The target is the Lmo1110 protein from the Terrabacteria group, possibly a single domain of it.

Target sequence: MSGLTAELYELGFNCGIELEIYIQDTGIYTSLIIEGFRKGVDEPYQYDFYKQTFYPHYPNKVTVYGEHLRPSQLIERVERYFINRKKYMSERRNNT

Starting nanobody, numbered sequentially along the chain: EVQLVESGGGLVQAGGSLRLSCVASGITLRFKDMAWYRQPPGNERDWVATIFFSNANYADSVKGRFTVSRDNAKNTLYLQMNSLEPEDTATYYCWDTKREIWGQGTLVTVSS

The two are predicted to dock like this:
């Protein structure tokens, strides 16, 4: 589990609560959130990965990228997010 | 199972104050995107306020009068409502933005 925090740190996340909350601000209005949860003290953690978008004067928006992920599945999903984001940003630049 | 339970509603005269509570179970509220909505009689639910980390955001109709906060130790979200007006009459709901979960609601009635 300390290995998970180190891997998420390498992916640009800060730890809010060890094993339970990791965050990365990705823009003035956007944050990536990783939430860990477990059904009981002796149960393994599972993770949700989503984006929270702040809109001044309006309710916030959430876009879910993955739910109930085991740590290895979480890391794979986060890495895919950044690969796809990099491709999207490159395509926008080429098309402008 | 995640549950949100609102309380603190009641009858209050215009100009008065109330504090609503939303106690969460099955989820830790700290750092989470939580909101208050309200449904006036015969109307749709309207957004009131959101809290995310230490940041709060408000609908224009309540700004300056209402304050959202949370007590992480009690796992409780609050809505402090001051300078209440009859148009604030509604059932108030606690909302978890990511999970899209509503509480049961607490009725606030503001009399003139």
């Amino acid at each position: 589990m300390s290995g998970l925090t180190a891997e998420l740190y390498e992916l640009g996340f800060n730890c809010g609560i060890e094993l339970e909350i990791y965050i990365q601000d990705t823009g003035i209005y956007t944050s990536l959130i990783i939430e860990g949860f477990r059904k009981g003290v002796d149960e393994p953690y599972q993770y949700d990965f989503y984006k929270q978008t702040f809109y001044p004067h309006y309710p916030n928006k959430v876009t879910v990228y993955g739910e109930h992920l085991r740590p290895s599945q979480l890391i794979e999903r986060v890495e895919r997010y950044f690969i796809n984001r990099k491709k999207y940003m490159s395509e926008r630049r080429n098309n402008t | 199972e995640v549950q949100l339970v609102e309380s603190g509603g009641g009858l209050v005269q215009a100009g008065g104050s109330l504090r609503l509570s939303c106690v969460a179970s099955g989820i830790t509220l700290r750092f989470k995107d939580m909101a208050w909505y309200r449904q006036p009689p015969g109307n749709e639910r309207d957004w009131v306020a959101t809290i995310f980390f230490s940041n709060a955001n408000y609908a224009d109709s309540v700004k300056g009068r209402f304050t959202v906060s949370r007590d992480n130790a009690k796992n409780t979200l609050y809505l402090q409502m001051n300078s209440l007006e009859p148009e604030d009459t509604a059932t108030y709901y606690c909302w978890d933005t990511k999970r899209e979960i509503w509480g049961q609601g607490t009725l606030v009635t503001v009399s003139s």

All structures and outcomes here come from computation, with no binding measured in an experiment.

The first mutant carries F52→S in CDR2 of the starting nanobody, which serves as the template until a mutant improves on it. F52 packs against target I23, I33 and Q52. For this mutant, we would expect binding to be much weaker than the template's. No reliable bound arrangement emerges, probably because a small, polar serine cannot cover the two isoleucines as the ring does.

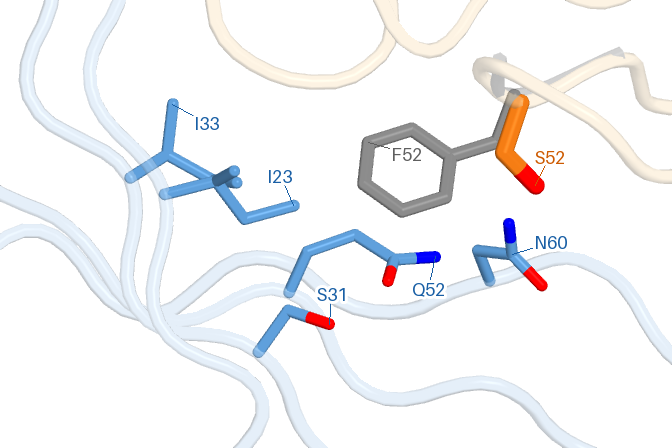
F52→S laid onto the template's pose near target I23, S31, I33, Q52 and N60, with the old side chain gray, the new one orange and target residues blue. The close-ups each come from a single predicted structure, whose polar contacts are dashed; the discussion ignores those that don't recur across predictions.

The replacement R30→G alters a CDR1 residue that only grazes target I17. Predicted affinity turns out far lower, and the mutant cannot be placed on the target with confidence. Losing so faint a contact hardly explains this. Glycine may instead loosen the loop that presents the binder's neighbouring F31 and K32.

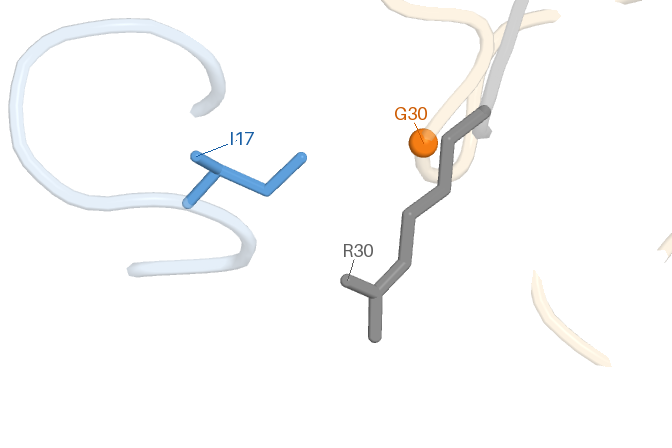
R30→G beside target I17.

N57→Q changes a CDR2 residue that rests on target F54 and hydrogen-bonds to the backbone of target Y55, H57 and Y58. Of the two, template and mutant, the better predicted binder is the template by a wide margin. The mutant's binding mode is uncertain. Glutamine keeps the amide but adds a methylene, which suggests that these backbone bonds demand an exact reach.

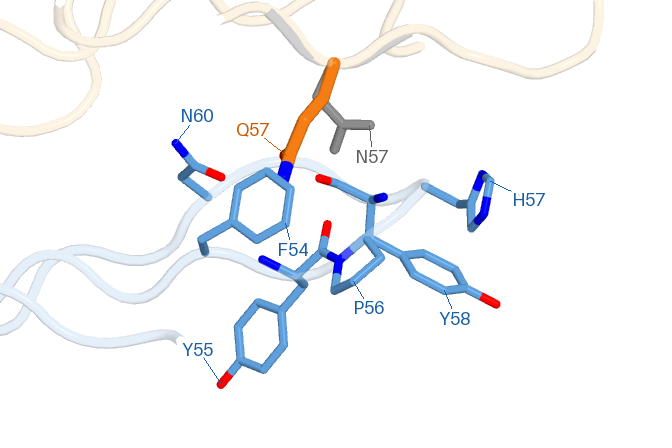
N57→Q laid onto the template's pose along target F54 to Y58 and N60.

In CDR3, T97→Q replaces a threonine that lies against target V62. With glutamine in place, the modelled target is engaged far less well, and no dependable complex forms. A short, branched side chain plausibly fits against the valine better than a long, flexible, polar one.

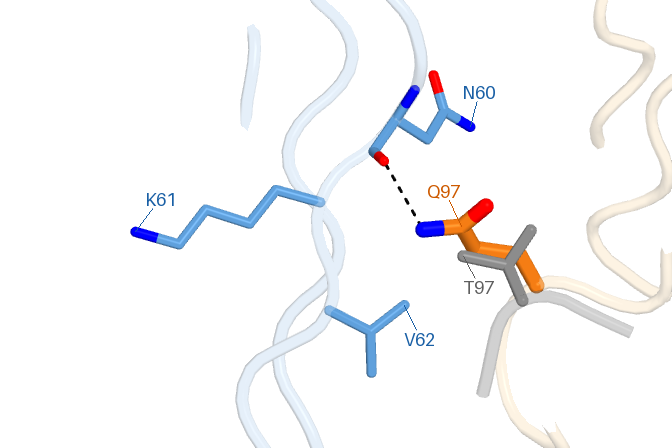
T97→Q near target N60, K61 and V62.

N57→F substitutes an aromatic ring for the asparagine that bonds to the backbone of the target's Y55–Y58 loop. We would expect this mutant to bind much more weakly than the template. Its position on the target is unresolved. Phenylalanine has no side-chain hydrogen-bonding groups, and its bulk may also crowd the loop.

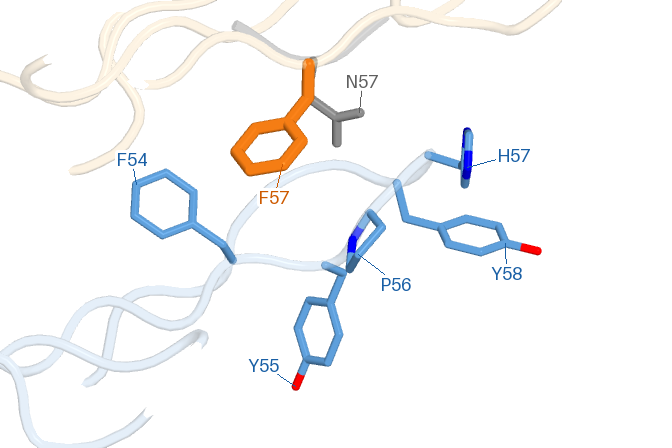
N57→F beside target F54 to Y58.

The next mutant combines F31→L in CDR1 with R99→Y in CDR3. F31 packs on target G16, I17 and I21, while R99 forms a salt bridge with target E35. Computed affinity drops sharply, and no convincing complex is found. Leucine offers less flat surface and tyrosine lacks the positive charge, but their effects cannot be separated here.

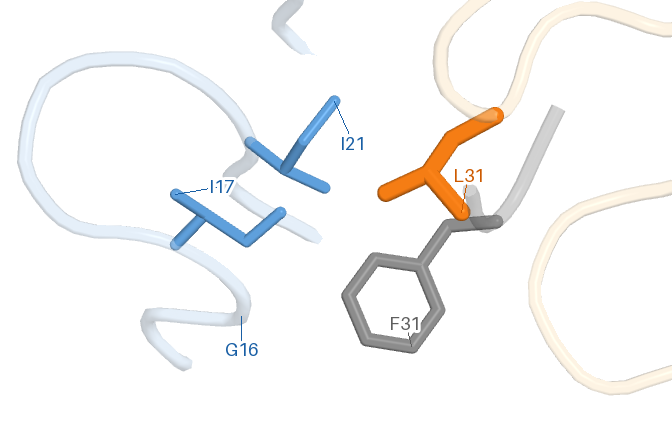
F31→L near target G16, I17 and I21.

F31→H and D33→E are made together in CDR1. F31 covers the target's G16, I17 and I21 patch, and D33 hydrogen-bonds to target Q52 and N60. Between template and mutant, the prediction strongly favors the template. The mutant has no well-defined docking position. Histidine may be too polar for the isoleucines, or glutamate too long for the hydrogen bonds, or both.

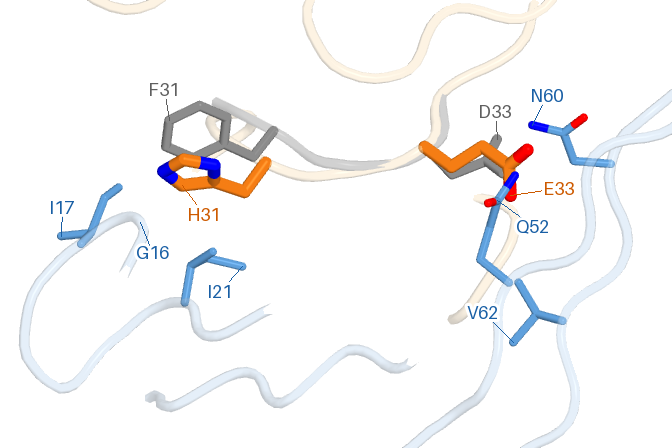
F31→H and D33→E laid onto the template's pose near target G16, I17, I21, Q52, N60 and V62.

R99→I, made alone, replaces the arginine paired with target E35. With isoleucine there, the target is predicted to be engaged far worse than by the template, and the complex is no longer modelled with confidence. A branched hydrocarbon cannot pair with a carboxylate, so the lost salt bridge is a likely contributor.

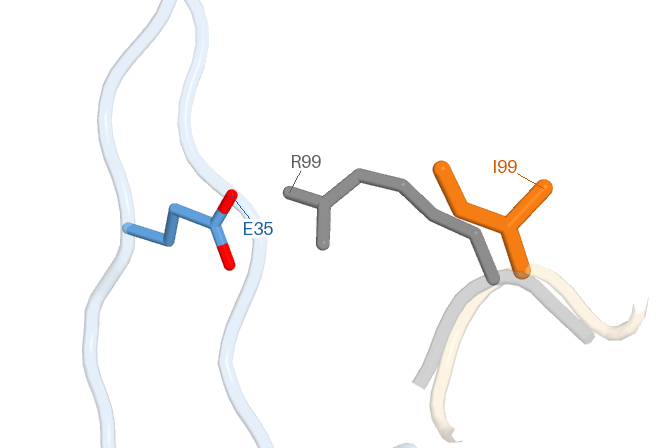
R99→I beside target E35.

Another mutant joins K32→H to N57→F. K32 packs against target E35 and forms a salt bridge with it, while N57 bonds to the target loop's backbone. Binding is expected to be much weaker than the template's, again without a trustworthy structure. A mostly neutral histidine would be a poorer partner for E35, but N57→F alone already produces such a loss, so the effect of K32→H remains unknown.

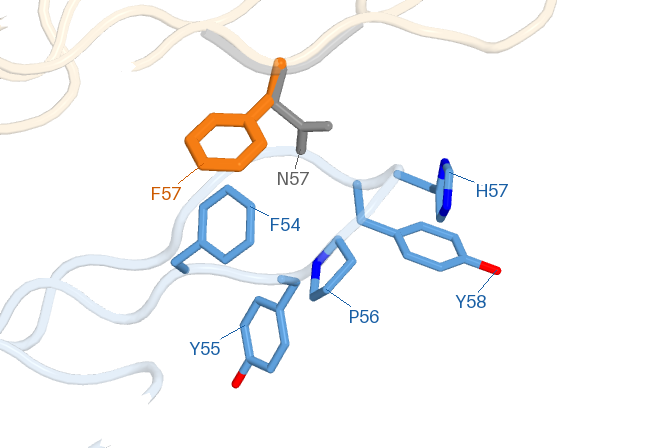
N57→F laid onto the template's pose along target F54 to Y58.

T50→S removes a methyl group from a CDR2 residue that brushes target P59 and N60. Predicted affinity turns out higher, and this mutant becomes the template. S50 keeps only a faint contact with target N60. The contacts do not explain the gain, although a smaller side chain may let the target loop settle more comfortably.

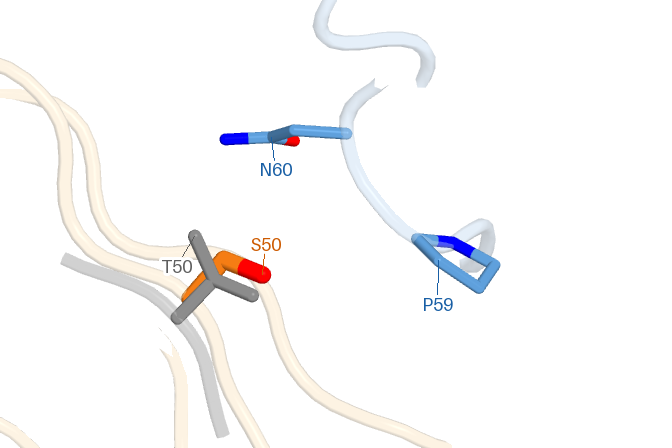
T50→S near target P59 and N60.

On the S50 template, N57→R is paired with R99→H. Here N57 packs on target P56 and retains its backbone hydrogen bonds, and R99 still pairs with target E35. Of the two designs, the template is by far the better predicted binder. The mutant finds no reliable placement. Arginine may overshoot the loop backbone and histidine may fail to hold the glutamate, but neither replacement is tested alone.

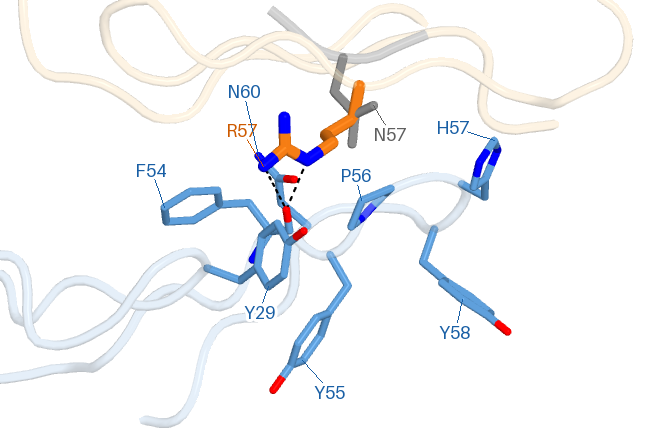
N57→R near target Y29, F54 to Y58 and N60.

F52→G and R99→N together shorten two side chains. In this template F52 packs on target I23, S31, I33, Q52 and F54, and R99 bridges to target E35. With both replacements in place, the modelled target is engaged less well. G52 only skims target Q52 and N60, and N99 only skims target E67. Binder F31 loses target G16, and binder N57 loses both its packing on target P56 and its bond to the H57 backbone.

In exchange, binder K32 gains a salt bridge to target E35, binder D33 packs on target V62, and binder S50 bonds to the backbone of target N60. These apparently do not make up for the losses. It is unclear why this pair costs less than F52→S or R99→I did singly on the earlier template.

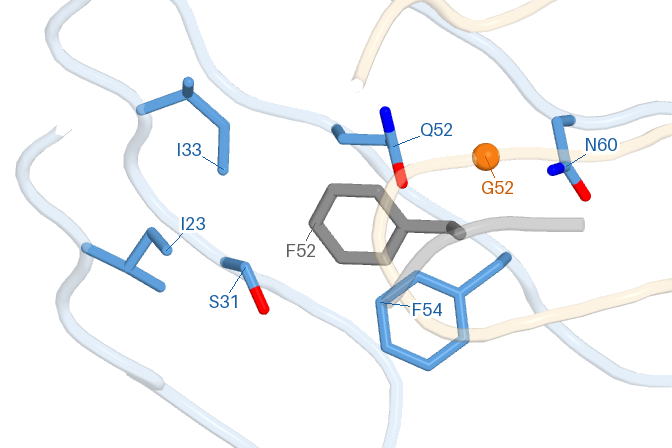
F52→G near target I23, S31, I33, Q52, F54 and N60.

S50→R puts a long, charged side chain where serine lightly contacts target N60. For this mutant, we would expect far weaker binding than the template's. No credible complex is obtained. Together with the gain on going from threonine to serine, this suggests that there is little room beside the target loop.

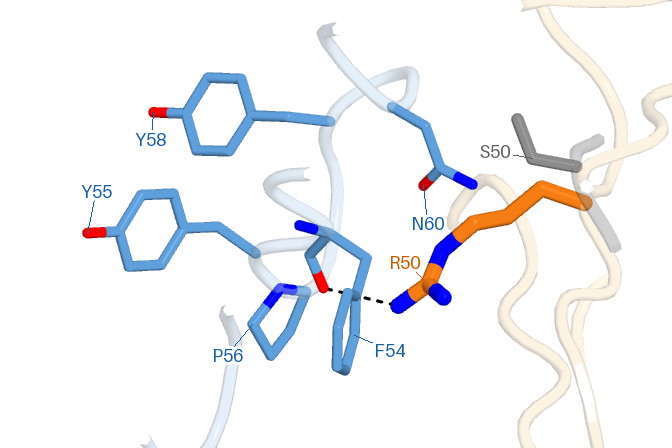
S50→R near target F54, Y55, P56, Y58 and N60.

R30→E reverses the charge of the CDR1 residue that grazes target I17. Computed affinity comes out higher, and E30 joins S50 in the template. The glutamate now packs on I17, presumably through its methylene groups. It forms no salt bridge, so closer packing is the more evident explanation. The earlier glycine result also fits a need for a side chain here, though not for a positive charge.

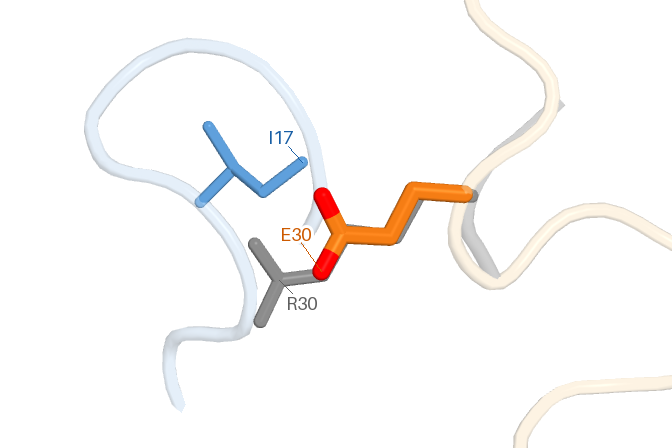
R30→E beside target I17.

F31→Y adds a hydroxyl to the ring lying on target G16, I17 and I21. Of template and mutant, neither is clearly the better predicted binder, and the template keeps F31. Tyrosine packs on the same three residues. The ring probably does the work, with the hydroxyl tolerated but finding no partner.

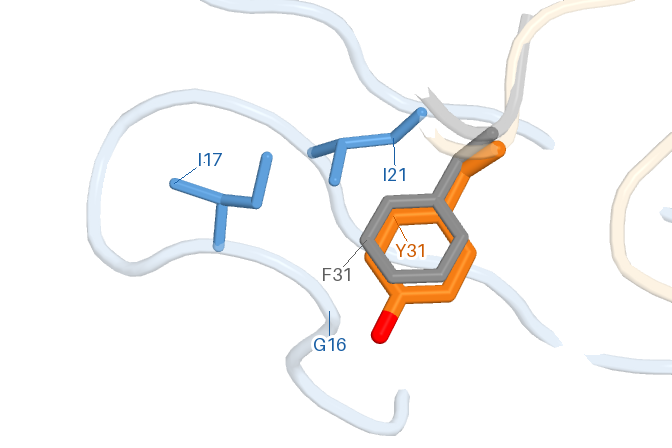
F31→Y near target G16, I17 and I21.

N55→R and A56→T change adjacent CDR2 residues. N55 makes only marginal contact with target F54, and A56 has no consistent contact with the target. With both in place, the target is predicted to be engaged better, and both are carried into the template. R55 forms a salt bridge with target D25, hydrogen-bonds to target S31 and packs on target F54, while T56 still makes no lasting contact. Arginine's reach and charge make it the likelier source of the gain, although no mutant separates the two.

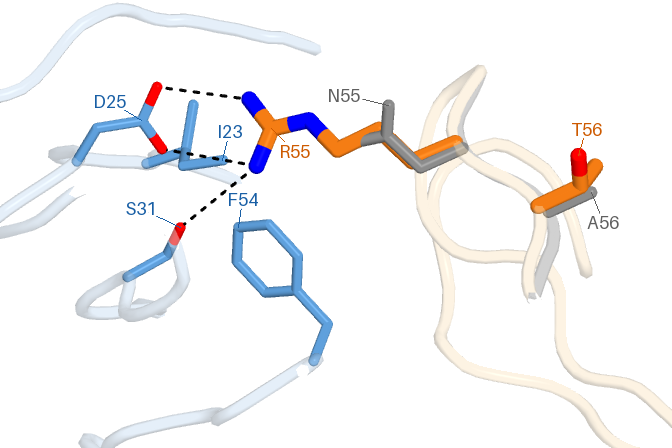
N55→R and A56→T near target I23, D25, S31 and F54.

F31→Y is tried again on the template that now includes R55 and T56, where F31 still covers target G16, I17 and I21. We would expect binding to be on par with the template's, so F31 stays. Tyrosine again reproduces the contacts, supporting the view that this patch accepts either ring.

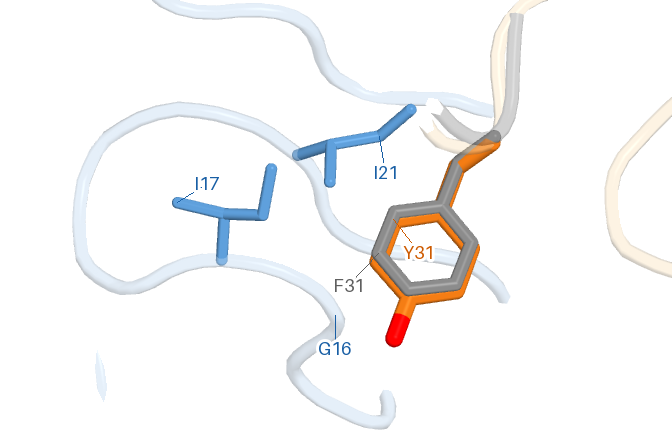
F31→Y against target G16, I17 and I21.

F52→L exchanges the ring that packs on target I23, S31, I33, Q52 and F54 for an aliphatic side chain. Predicted affinity turns out lower, and the template is retained. L52 keeps only target Q52 and F54, and binder D33 loses its hydrogen bond to target Q52. Binder F31 picks up target I23 and binder F53 picks up target I33, apparently without fully compensating. Hydrophobicity alone seems insufficient at a site that phenylalanine spans more completely.

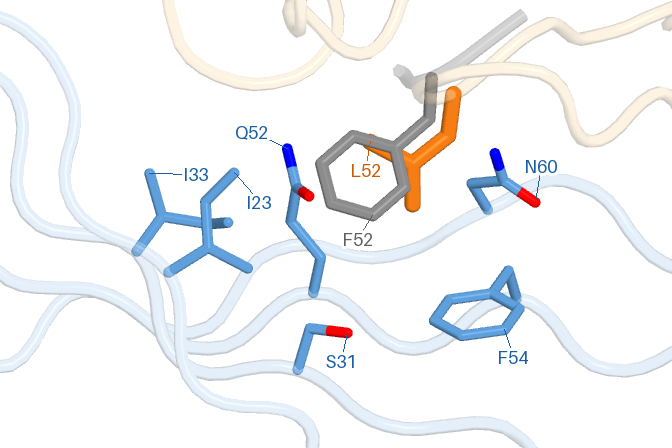
F52→L near target I23, S31, I33, Q52, F54 and N60.

The best design overall carries R30→E, T50→S, N55→R and A56→T. It is predicted to bind far better than the starting nanobody, with a confidently modelled interface.

Final sequence: EVQLVESGGGLVQAGGSLRLSCVASGITLEFKDMAWYRQPPGNERDWVASIFFSRTNYADSVKGRFTVSRDNAKNTLYLQMNSLEPEDTATYYCWDTKREIWGQGTLVTVSS

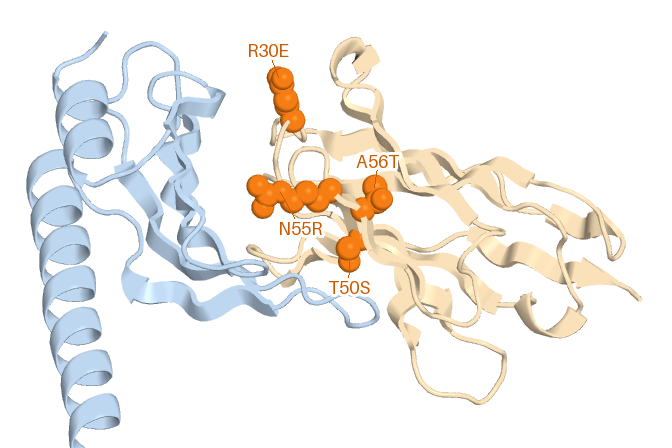
The whole final complex, with the target pale blue, the binder pale orange and side chains that differ from the start as orange spheres.

The predictions favor a binder that lays aromatic rings across the target's hydrophobic strands. Phenylalanine at binder position 52 covers target I23 and I33, and either phenylalanine or tyrosine at position 31 covers target G16, I17 and I21, with glutamate at position 30 adding packing on I17. The target's loop from Y55 to N60 appears to need a close fit: asparagine at binder position 57 for its backbone, and a small serine at position 50. Compact threonine at position 97 suits target V62.

Positive side chains meet the target's acidic residues, with binder R99 at E35 and binder R55, introduced alongside T56, at D25. Other binder contacts are present but never tested singly: K98 with target D48 and E67, K32 with target E35, D33 with target Q52 and N60, F53 with target I21 and I23, and framework W47 with target H57, Y58 and P59. The predictions argue against shrinking the ring at binder position 52, enlarging the residues at 50, 57 or 97, placing glycine at 30, or trading the charge at 99 for a hydrophobic side chain.